Mutations in a nanobody designed against a cold shock domain-containing protein

The target is a cold shock domain-containing protein from an unclassified Bradyrhizobium.

Target sequence, possibly a single domain of the protein: MNGYGTIETIYRQLGIGVIKKENGEQVIFTAGAVKGGDAGFQDLTEGDKVHYRVFKDQIGSIGIARDVWTKHESK

Starting nanobody, numbered sequentially along the chain: QVQLVESGGGLVQPGGSLRLSCAASRSISNMLLVGWYRQAPGKERESVASHIITGRIDYADSVKGRFTISRDNAKNTVYLQMNSLKPEDTAVYYCTTRELGGRENSWGQGTQVTVSS

This is the structural model for those sequences.
């Protein structure tokens, strides 16, 4: 499932981030899910708009993204 | 691969309490999430409680106020305290974890909880 959201929080020491969807729900991602790997992850900041892909393997109410990229990288 | 072993299930009367434990074969302090699912006969497996590495805890609406998930990182153990048990809580309860960066969850074999007069 593809989606679009805003970086809400980045936990740089843990290598994870949280995306907030327009409906208020959250999606978690790891640095390894980001296009460009660690460099791409370090370029992300809170407030950035990102695209993501989520698989049906979530636990609880929160999804886990497998691919995360910015608008410009999808071109 | 993380191995998970649940314990603490059993037969209990309505209104009673049980504490489930889940022993992990590795450290749980860096897991992306730890959680409890349950599956009743003829039903799909459903989420009961989850504890996410960000500190967020989620509960199914049907168990809020009665169940509490907790963890002891020093013992690599996840707990589910179940109070005010109802017949509807009868199910096999499974512990699950997802490693940070992992693509799939690890699951235990389950422990039976039966709430019956």
């Amino acid at each position: 499932m593809n989606g679009y959201g805003t970086i809400e929080t980045i936990y740089r020491q843990l290598g994870i981030g949280v995306i907030k969807k327009e409906n208020g729900e959250q999606v978690i991602f790891t640095a390894g899910a980001v296009k460009g790997g660690d460099a791409g992850f370090q370029d992300l900041t809170e407030g950035d708009k990102v695209h993501y892909r989520v698989f049906k393997d979530q636990i609880g109410s929160i999804g886990i993204a497998r691919d995360v990229w910015t608008k410009h990288e999808s071109k | 691969q993380v191995q998970l072993v649940e314990s603490g299930g059993g037969l209990v009367q309505p209104g009673g309490s049980l504490r489930l434990s889940c022993a992990a074969s590795r450290s749980i302090s860096n897991m992306l999430l730890v959680g409890w699912y349950r599956q009743a006969p003829g039903k799909e497996r459903e989420s009961v409680a989850s504890h996410i590495i960000t500190g967020r805890i989620d509960y199914a609406d049907s168990v809020k106020g009665r169940f509490t998930i907790s963890r002891d990182n020093a013992k690599n153990t996840v707990y589910l305290q179940m109070n005010s048990l109802k017949p509807e809580d009868t199910a096999v309860y499974y512990c699950t974890t997802r490693e940070l960066g992992g693509r799939e969850n690890s699951w235990g074999q389950g422990t039976q909880v039966t709430v019956s007069s």

All structures and binding outcomes here are computed predictions, with no measured affinities behind them.

1. Under T54I and D58N, the predicted affinity of the binder stays about where it is. Both mutations lie in CDR2, where one adds hydrophobic surface and the other removes a negative charge. Neither the starting design nor this candidate can be placed reliably on the target, so there are no contacts to compare. The starting design remains the template, the best design so far and the basis for the next candidate.

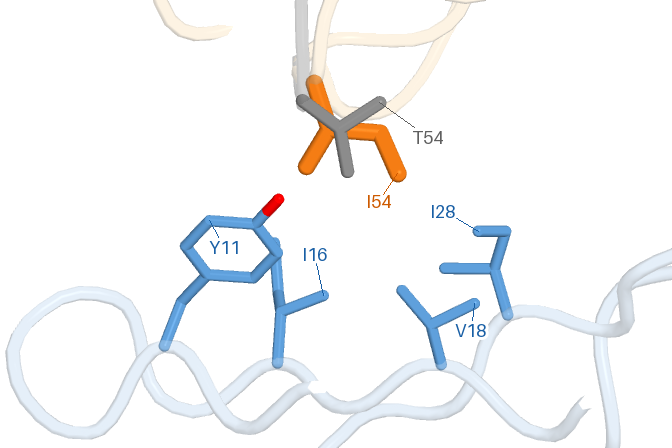
T54I is shown with target Tyr11, Ile16, Val18 and Ile28, with the old side chain in gray, the new one in orange and the target's residues in blue. Only one of the repeated predictions is pictured each time, with dashes for its possible hydrogen bonds; the text follows the consensus of the predictions, so the two can differ.

2. What the R103S variant does to predicted binding, relative to the template, is essentially nothing. With the long, positive arginine gone from this CDR3 position, the serine only grazes the target's Asp57. The mutation is not kept.

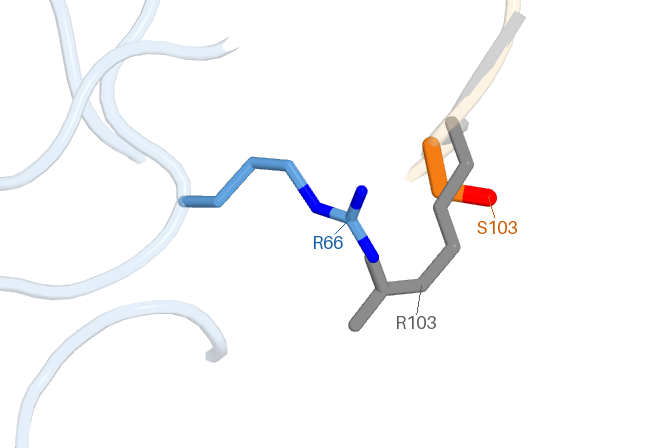
R103S is shown with target Arg66.

3. For I52P with D58N, both in CDR2, the computed result is a large gain over the template. A defined binding arrangement emerges: Pro52 and Asn58 rest against the target's Ile62, and Asn58 hydrogen-bonds to the target's Gln26. Proline offers a compact nonpolar ring and restricts the backbone, which may shape CDR2 to fit. D58N did not help alongside T54I, but this candidate cannot separate the effect of proline from that of the pair. Both mutations enter the template.

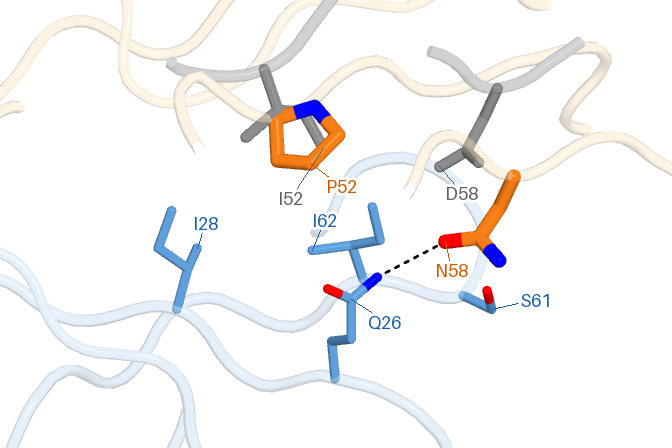
I52P and D58N are shown with target Gln26, Ile28, Ser61 and Ile62.

4. Under E104V, the modelled affinity moves sharply downward. Glutamate and valine at this CDR3 position each make only marginal contact with the target's Asp57, so the local contacts do not explain the loss. Over in CDR2, the binder's Arg56 loses its hydrogen bonds to the target's Gly24 backbone and Gln26, which suggests a wider shift in how the nanobody sits. Glu104 stays.

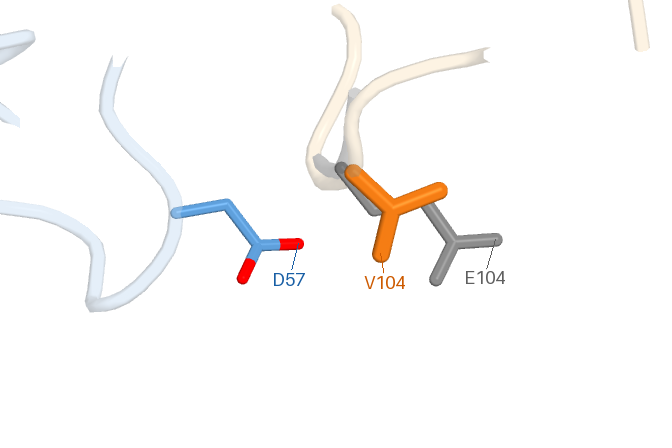
E104V is shown with target Asp57.

5. What P52T does to predicted binding is reduce it greatly. The template's Pro52 lies against the target's Ile62, whereas with threonine the binder has no dependable placement. This single mutation shows that position 52 matters in its own right, perhaps because a polar, less constrained residue cannot reproduce the shape that proline gives the loop. Pro52 is retained.

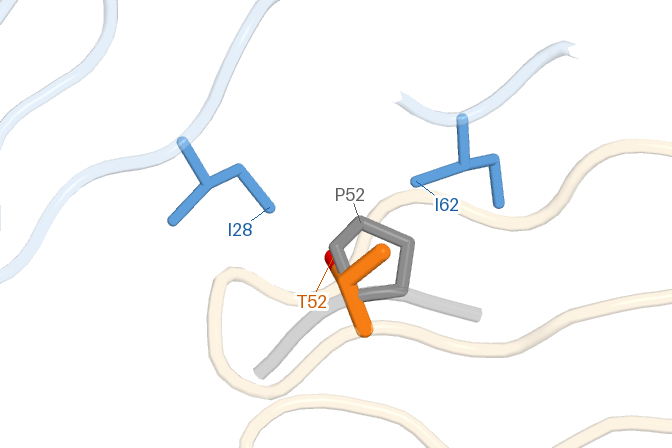
P52T is shown with target Ile28 and Ile62.

6. For N58L with R103F, the prediction is a large loss relative to the template. Beforehand, Asn58 in CDR2 hydrogen-bonds to the target's Gln26 and touches its Ile62, while Arg103 in CDR3 leans on the target's Phe55, close to its like-charged Arg66. With hydrophobic residues at both positions, the complex is no longer well defined. Neither mutation can be blamed alone, and both are dropped.

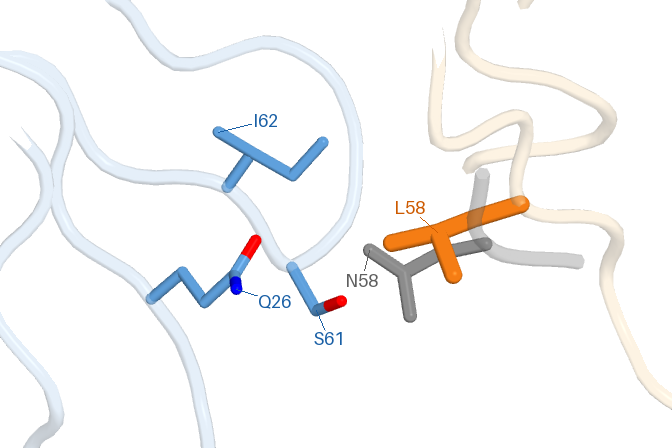
N58L is shown with target Gln26, Ser61 and Ile62.

7. Under N105Q, the expected affinity falls steeply. Asn105 in CDR3 hydrogen-bonds to the backbone of the target's Gln58 and sits against its Ile59. Glutamine keeps the amide but carries it one methylene farther out, and the candidate finds no reliable position on the target. The fit to this target loop may depend on the exact reach of the side chain, and Asn105 stays.

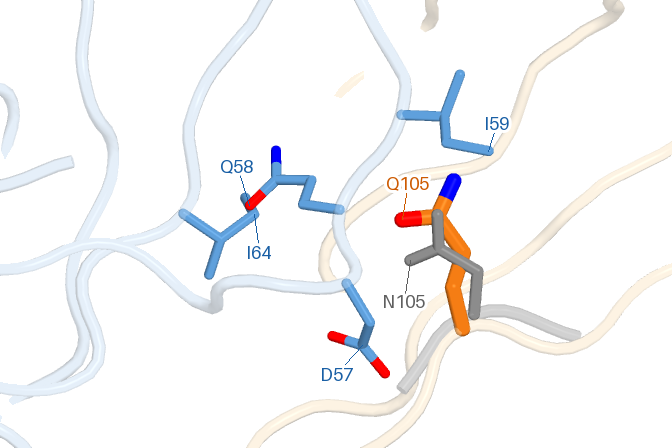
N105Q is shown with target Asp57, Gln58, Ile59 and Ile64.

8. What T54I does to predicted binding, now on its own, is improve it. Thr54 contacts only the target's Tyr11, while Ile54 keeps that contact and extends across Ile16, Gly17 and Val18 on the target's strands. Replacing a hydroxyl with a larger hydrocarbon group plausibly buries more of this nonpolar patch. The same mutation brought no benefit in the first candidate, perhaps because CDR2 was not yet seated. Ile54 joins the template.

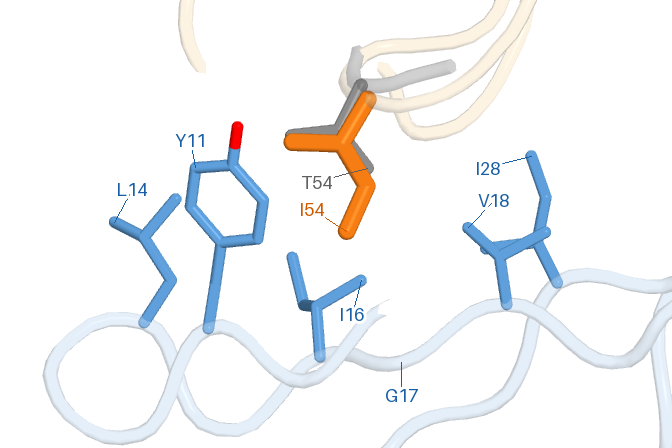
T54I is shown with target Tyr11, Leu14, Ile16, Gly17, Val18 and Ile28.

9. When binding is computed for G55T, the result is a large loss. Gly55 in CDR2 only brushes the target's Val18 and Gln26, yet threonine here leaves the binder's placement uncertain. Glycine may allow a backbone turn, or a close approach, that a branched side chain hinders. The template keeps Gly55.

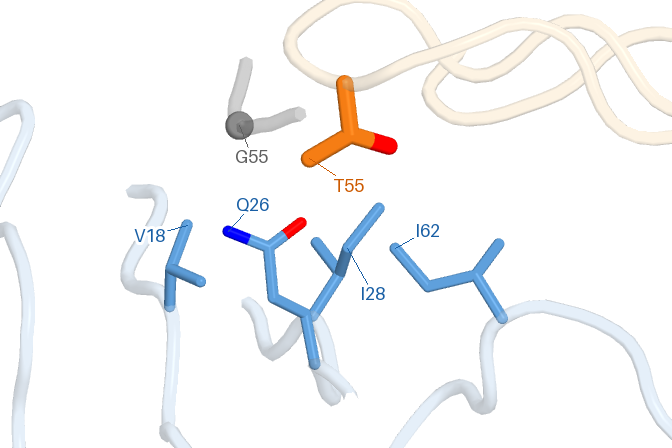
G55T is shown with target Val18, Gln26, Ile28 and Ile62.

10. Under R98S, the predicted affinity drops far below that of the template. Arg98 in CDR3 lies along the target's Phe55 and Ile64, whereas serine gives up this packing and hydrogen-bonds to the target's Asp57 backbone. Elsewhere, binder Leu100 gains contact with target Thr30, and the binder's Gly102 backbone bonds to target Arg66, but binder Leu32 and Asn105 lose their packing against target Ile16 and Ile59, respectively. The new interactions apparently do not repay the lost nonpolar contact, and Arg98 is kept.

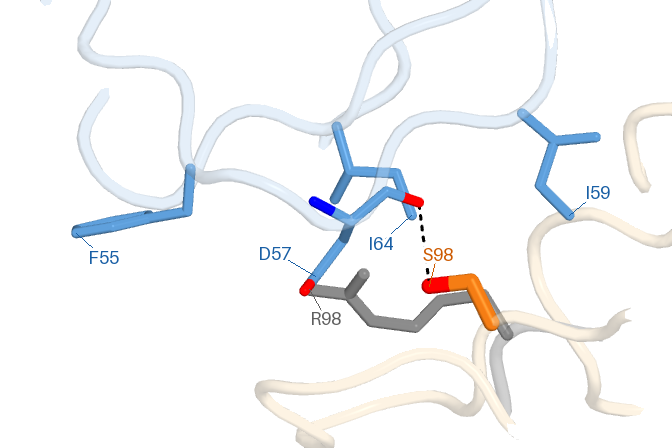
R98S is shown with target Phe55, Asp57, Ile59 and Ile64.

11. What V34I and R56M together do to modelled binding is weaken it severely. Position 34 in CDR1 scarcely reaches the target's Ile59 with either residue. Arg56 in CDR2, however, forms a salt bridge with target Glu8, hydrogen-bonds to the target's Gly24 backbone, and holds target Gln26 through packing and a bond from its own backbone. Methionine merely skims the target's Gln26 and Ile62. Also lost are the contacts of binder Leu32, Pro52 and Asn58 with target Thr30, Ile28 and Gln26, respectively. Removal of the arginine's polar network is a plausible cause, though V34I may contribute, and neither mutation is kept.

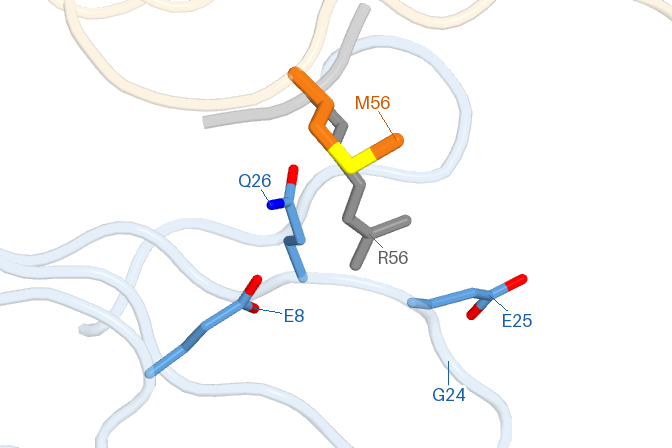
R56M is shown with target Glu8, Gly24, Glu25 and Gln26.

12. For N105L, the computed outcome is a heavy loss relative to the template. Leucine is close to asparagine in size, but its side chain cannot hydrogen-bond to the target's Gln58 backbone, and no well-defined complex results despite the nonpolar target Ile59 nearby. Taken with N105Q, this suggests that the site needs both a polar group and a short reach. Asn105 remains.

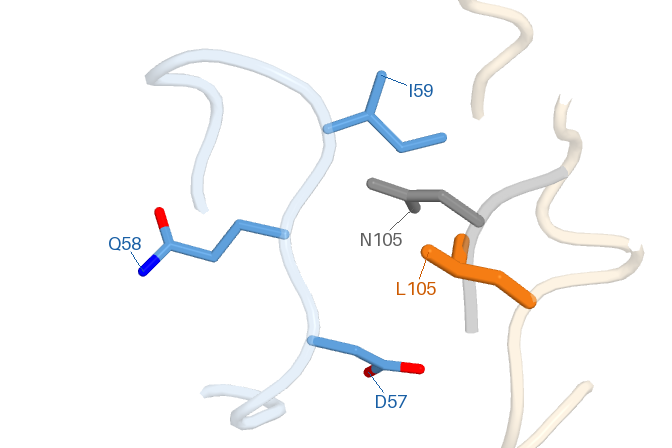
N105L is shown with target Asp57, Gln58 and Ile59.

13. Under P52A and G102A, the predicted affinity moves a long way down. In the current template, Pro52 nestles against the target's Ile28 and Ile62, while alanine retains only a faint contact with Ile28. Position 102 in CDR3 stays at the fringe of target Phe55. The binder's Arg56 gains contact with target Ile62 but loses its salt bridge to Glu8 and its hydrogen bonds to Gly24 and Gln26. This fits a role for proline in organizing CDR2, although an effect of G102A cannot be excluded. Both mutations are discarded.

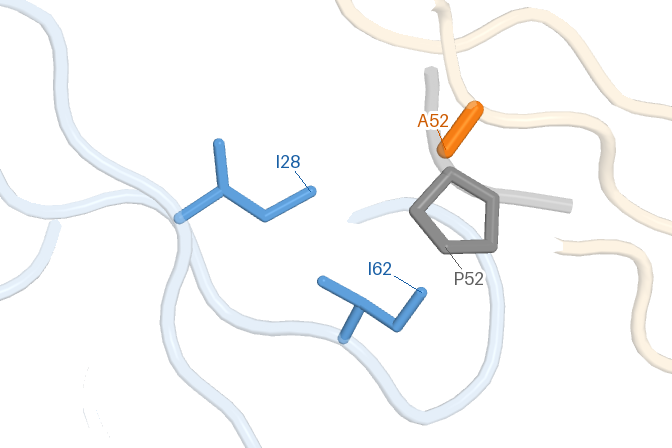
P52A is shown with target Ile28 and Ile62.

14. What L100R does to expected binding is strengthen it. Leu100 in CDR3 contacts the target's Ile16. Arginine preserves that contact, adds one with target Thr30, and hydrogen-bonds to the backbone of target Leu14 and Gly15. Its aliphatic stem seems to stand in for leucine while its polar tip reaches backbone oxygens. Elsewhere, binder Leu33 meets target Ile28, binder Ser50 bonds to the target's Ile59 backbone, and the binder's Asn105 backbone bonds to target Asp57. Arg100 is carried into the template.

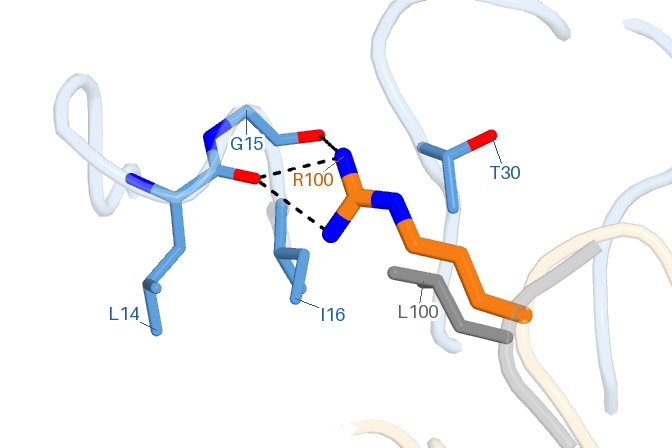
L100R is shown with target Leu14, Gly15, Ile16 and Thr30.

15. When binding is modelled for P52V, the result is a large loss. Valine keeps contact with the target's Ile28 but not its Ile62. Although binder Arg56 gains a hydrogen bond to target Gln26, CDR1 suffers: Leu32 parts from target Ile16, and Leu33 from target Ile28 and Ile62. Nonpolar character alone appears insufficient at position 52, and the ring or backbone constraint of proline best accounts for the series. Pro52 stays.

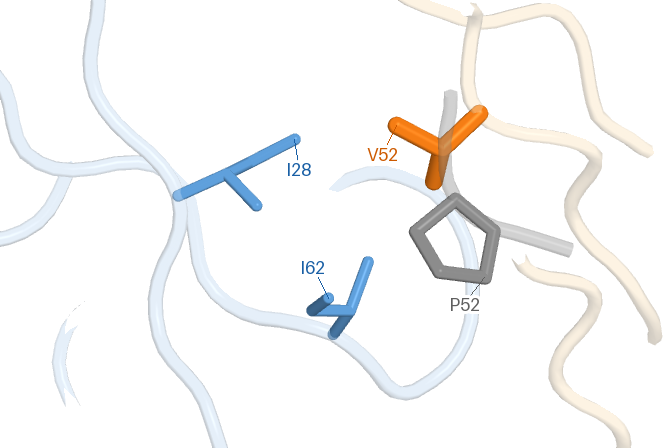
P52V is shown with target Ile28 and Ile62.

16. Under R103S, made on the present template, the predicted affinity hardly moves. Serine still lies against the target's Phe55, and it removes the positive charge near target Arg66. The binder's Glu104 is also no longer close to the like-charged target Asp57. These repulsions may be weak, or their relief may be offset by the smaller side chain. The template is unchanged.

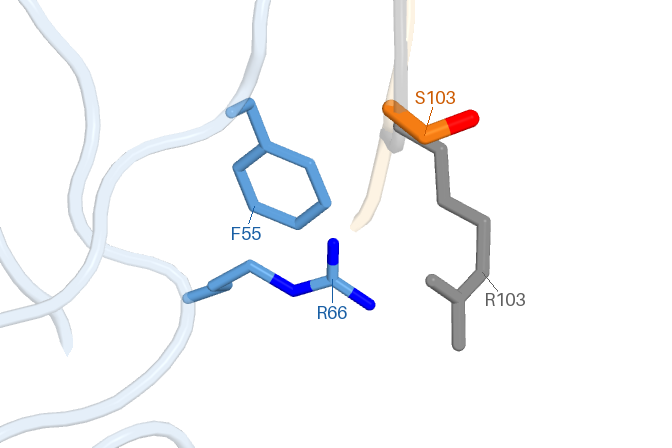
R103S is shown with target Phe55 and Arg66.

17. What G35F does to computed binding is reduce it drastically. Gly35 in CDR1 makes only glancing contact with the target's Ile59, and with phenylalanine the binder cannot be placed with confidence. The aromatic ring probably takes up room needed by that isoleucine or by neighboring binder side chains. Gly35 is retained.

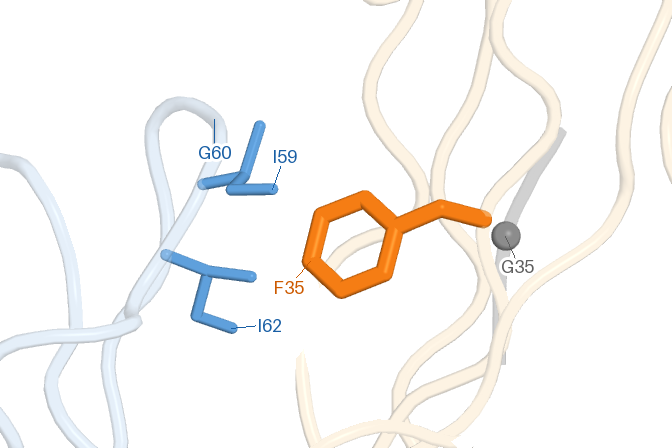
G35F is shown with target Ile59, Gly60 and Ile62.

18. For N58S, the predicted result is approximate parity with the template. The binder's Asn58 now hydrogen-bonds to the target's Gln26 and Ser61, whereas serine makes only light contact with target Ser61 and Ile62. Those bonds therefore seem to contribute little on balance, as can happen when water competes for the same groups. The template keeps Asn58.

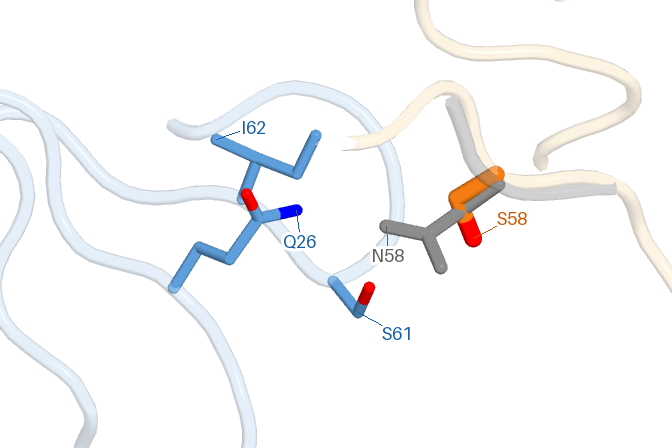
N58S is shown with target Gln26, Ser61 and Ile62.

The best design overall is candidate 14, which carries I52P, T54I, D58N and L100R. It is predicted to bind far better than the starting nanobody, and its interface is modelled with confidence.

Final sequence: QVQLVESGGGLVQPGGSLRLSCAASRSISNMLLVGWYRQAPGKERESVASHPIIGRINYADSVKGRFTISRDNAKNTVYLQMNSLKPEDTAVYYCTTRERGGRENSWGQGTQVTVSS

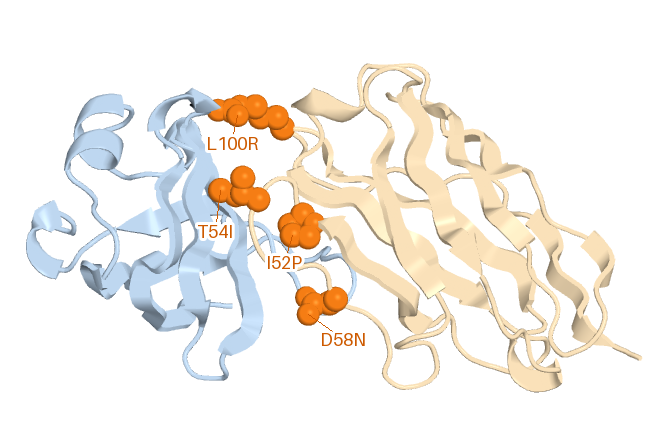
The whole final complex is shown with the target in pale blue, the binder in pale orange and the side chains that differ from the start as orange spheres.

Against this target, the predictions favor a binder that covers two nonpolar regions. On the target's strands, isoleucine at binder position 54 spans Tyr11 and Ile16 to Val18, with binder Leu32 and Ile53 also meeting Ile16. The target's loop, bearing Phe55, Ile59, Ile62 and Ile64, is received by binder residues including Leu33, Tyr37, Ser50, Thr96 and the long side chain of Arg98. Between these regions, proline is the preferred residue at binder position 52, where it touches target Ile28 and Ile62.

The predictions also favor polar side chains that can reach the target's backbone: arginine at binder position 100 for Leu14 and Gly15, asparagine at 105 for Gln58, and probably arginine at 56 for Gly24, with its salt bridge to target Glu8. Binder positions 58 and 103 each accept serine, although making both hydrophobic is disfavored.

The changes to avoid in the binder, by these predictions, are replacing Pro52, shortening Arg98 to serine, lengthening Asn105 or making it nonpolar, adding bulk at Gly35 or Gly55, and exchanging Glu104 for valine. Those glycines and that glutamate make little contact with the target, so sparse contact alone does not mean that a position is free to change.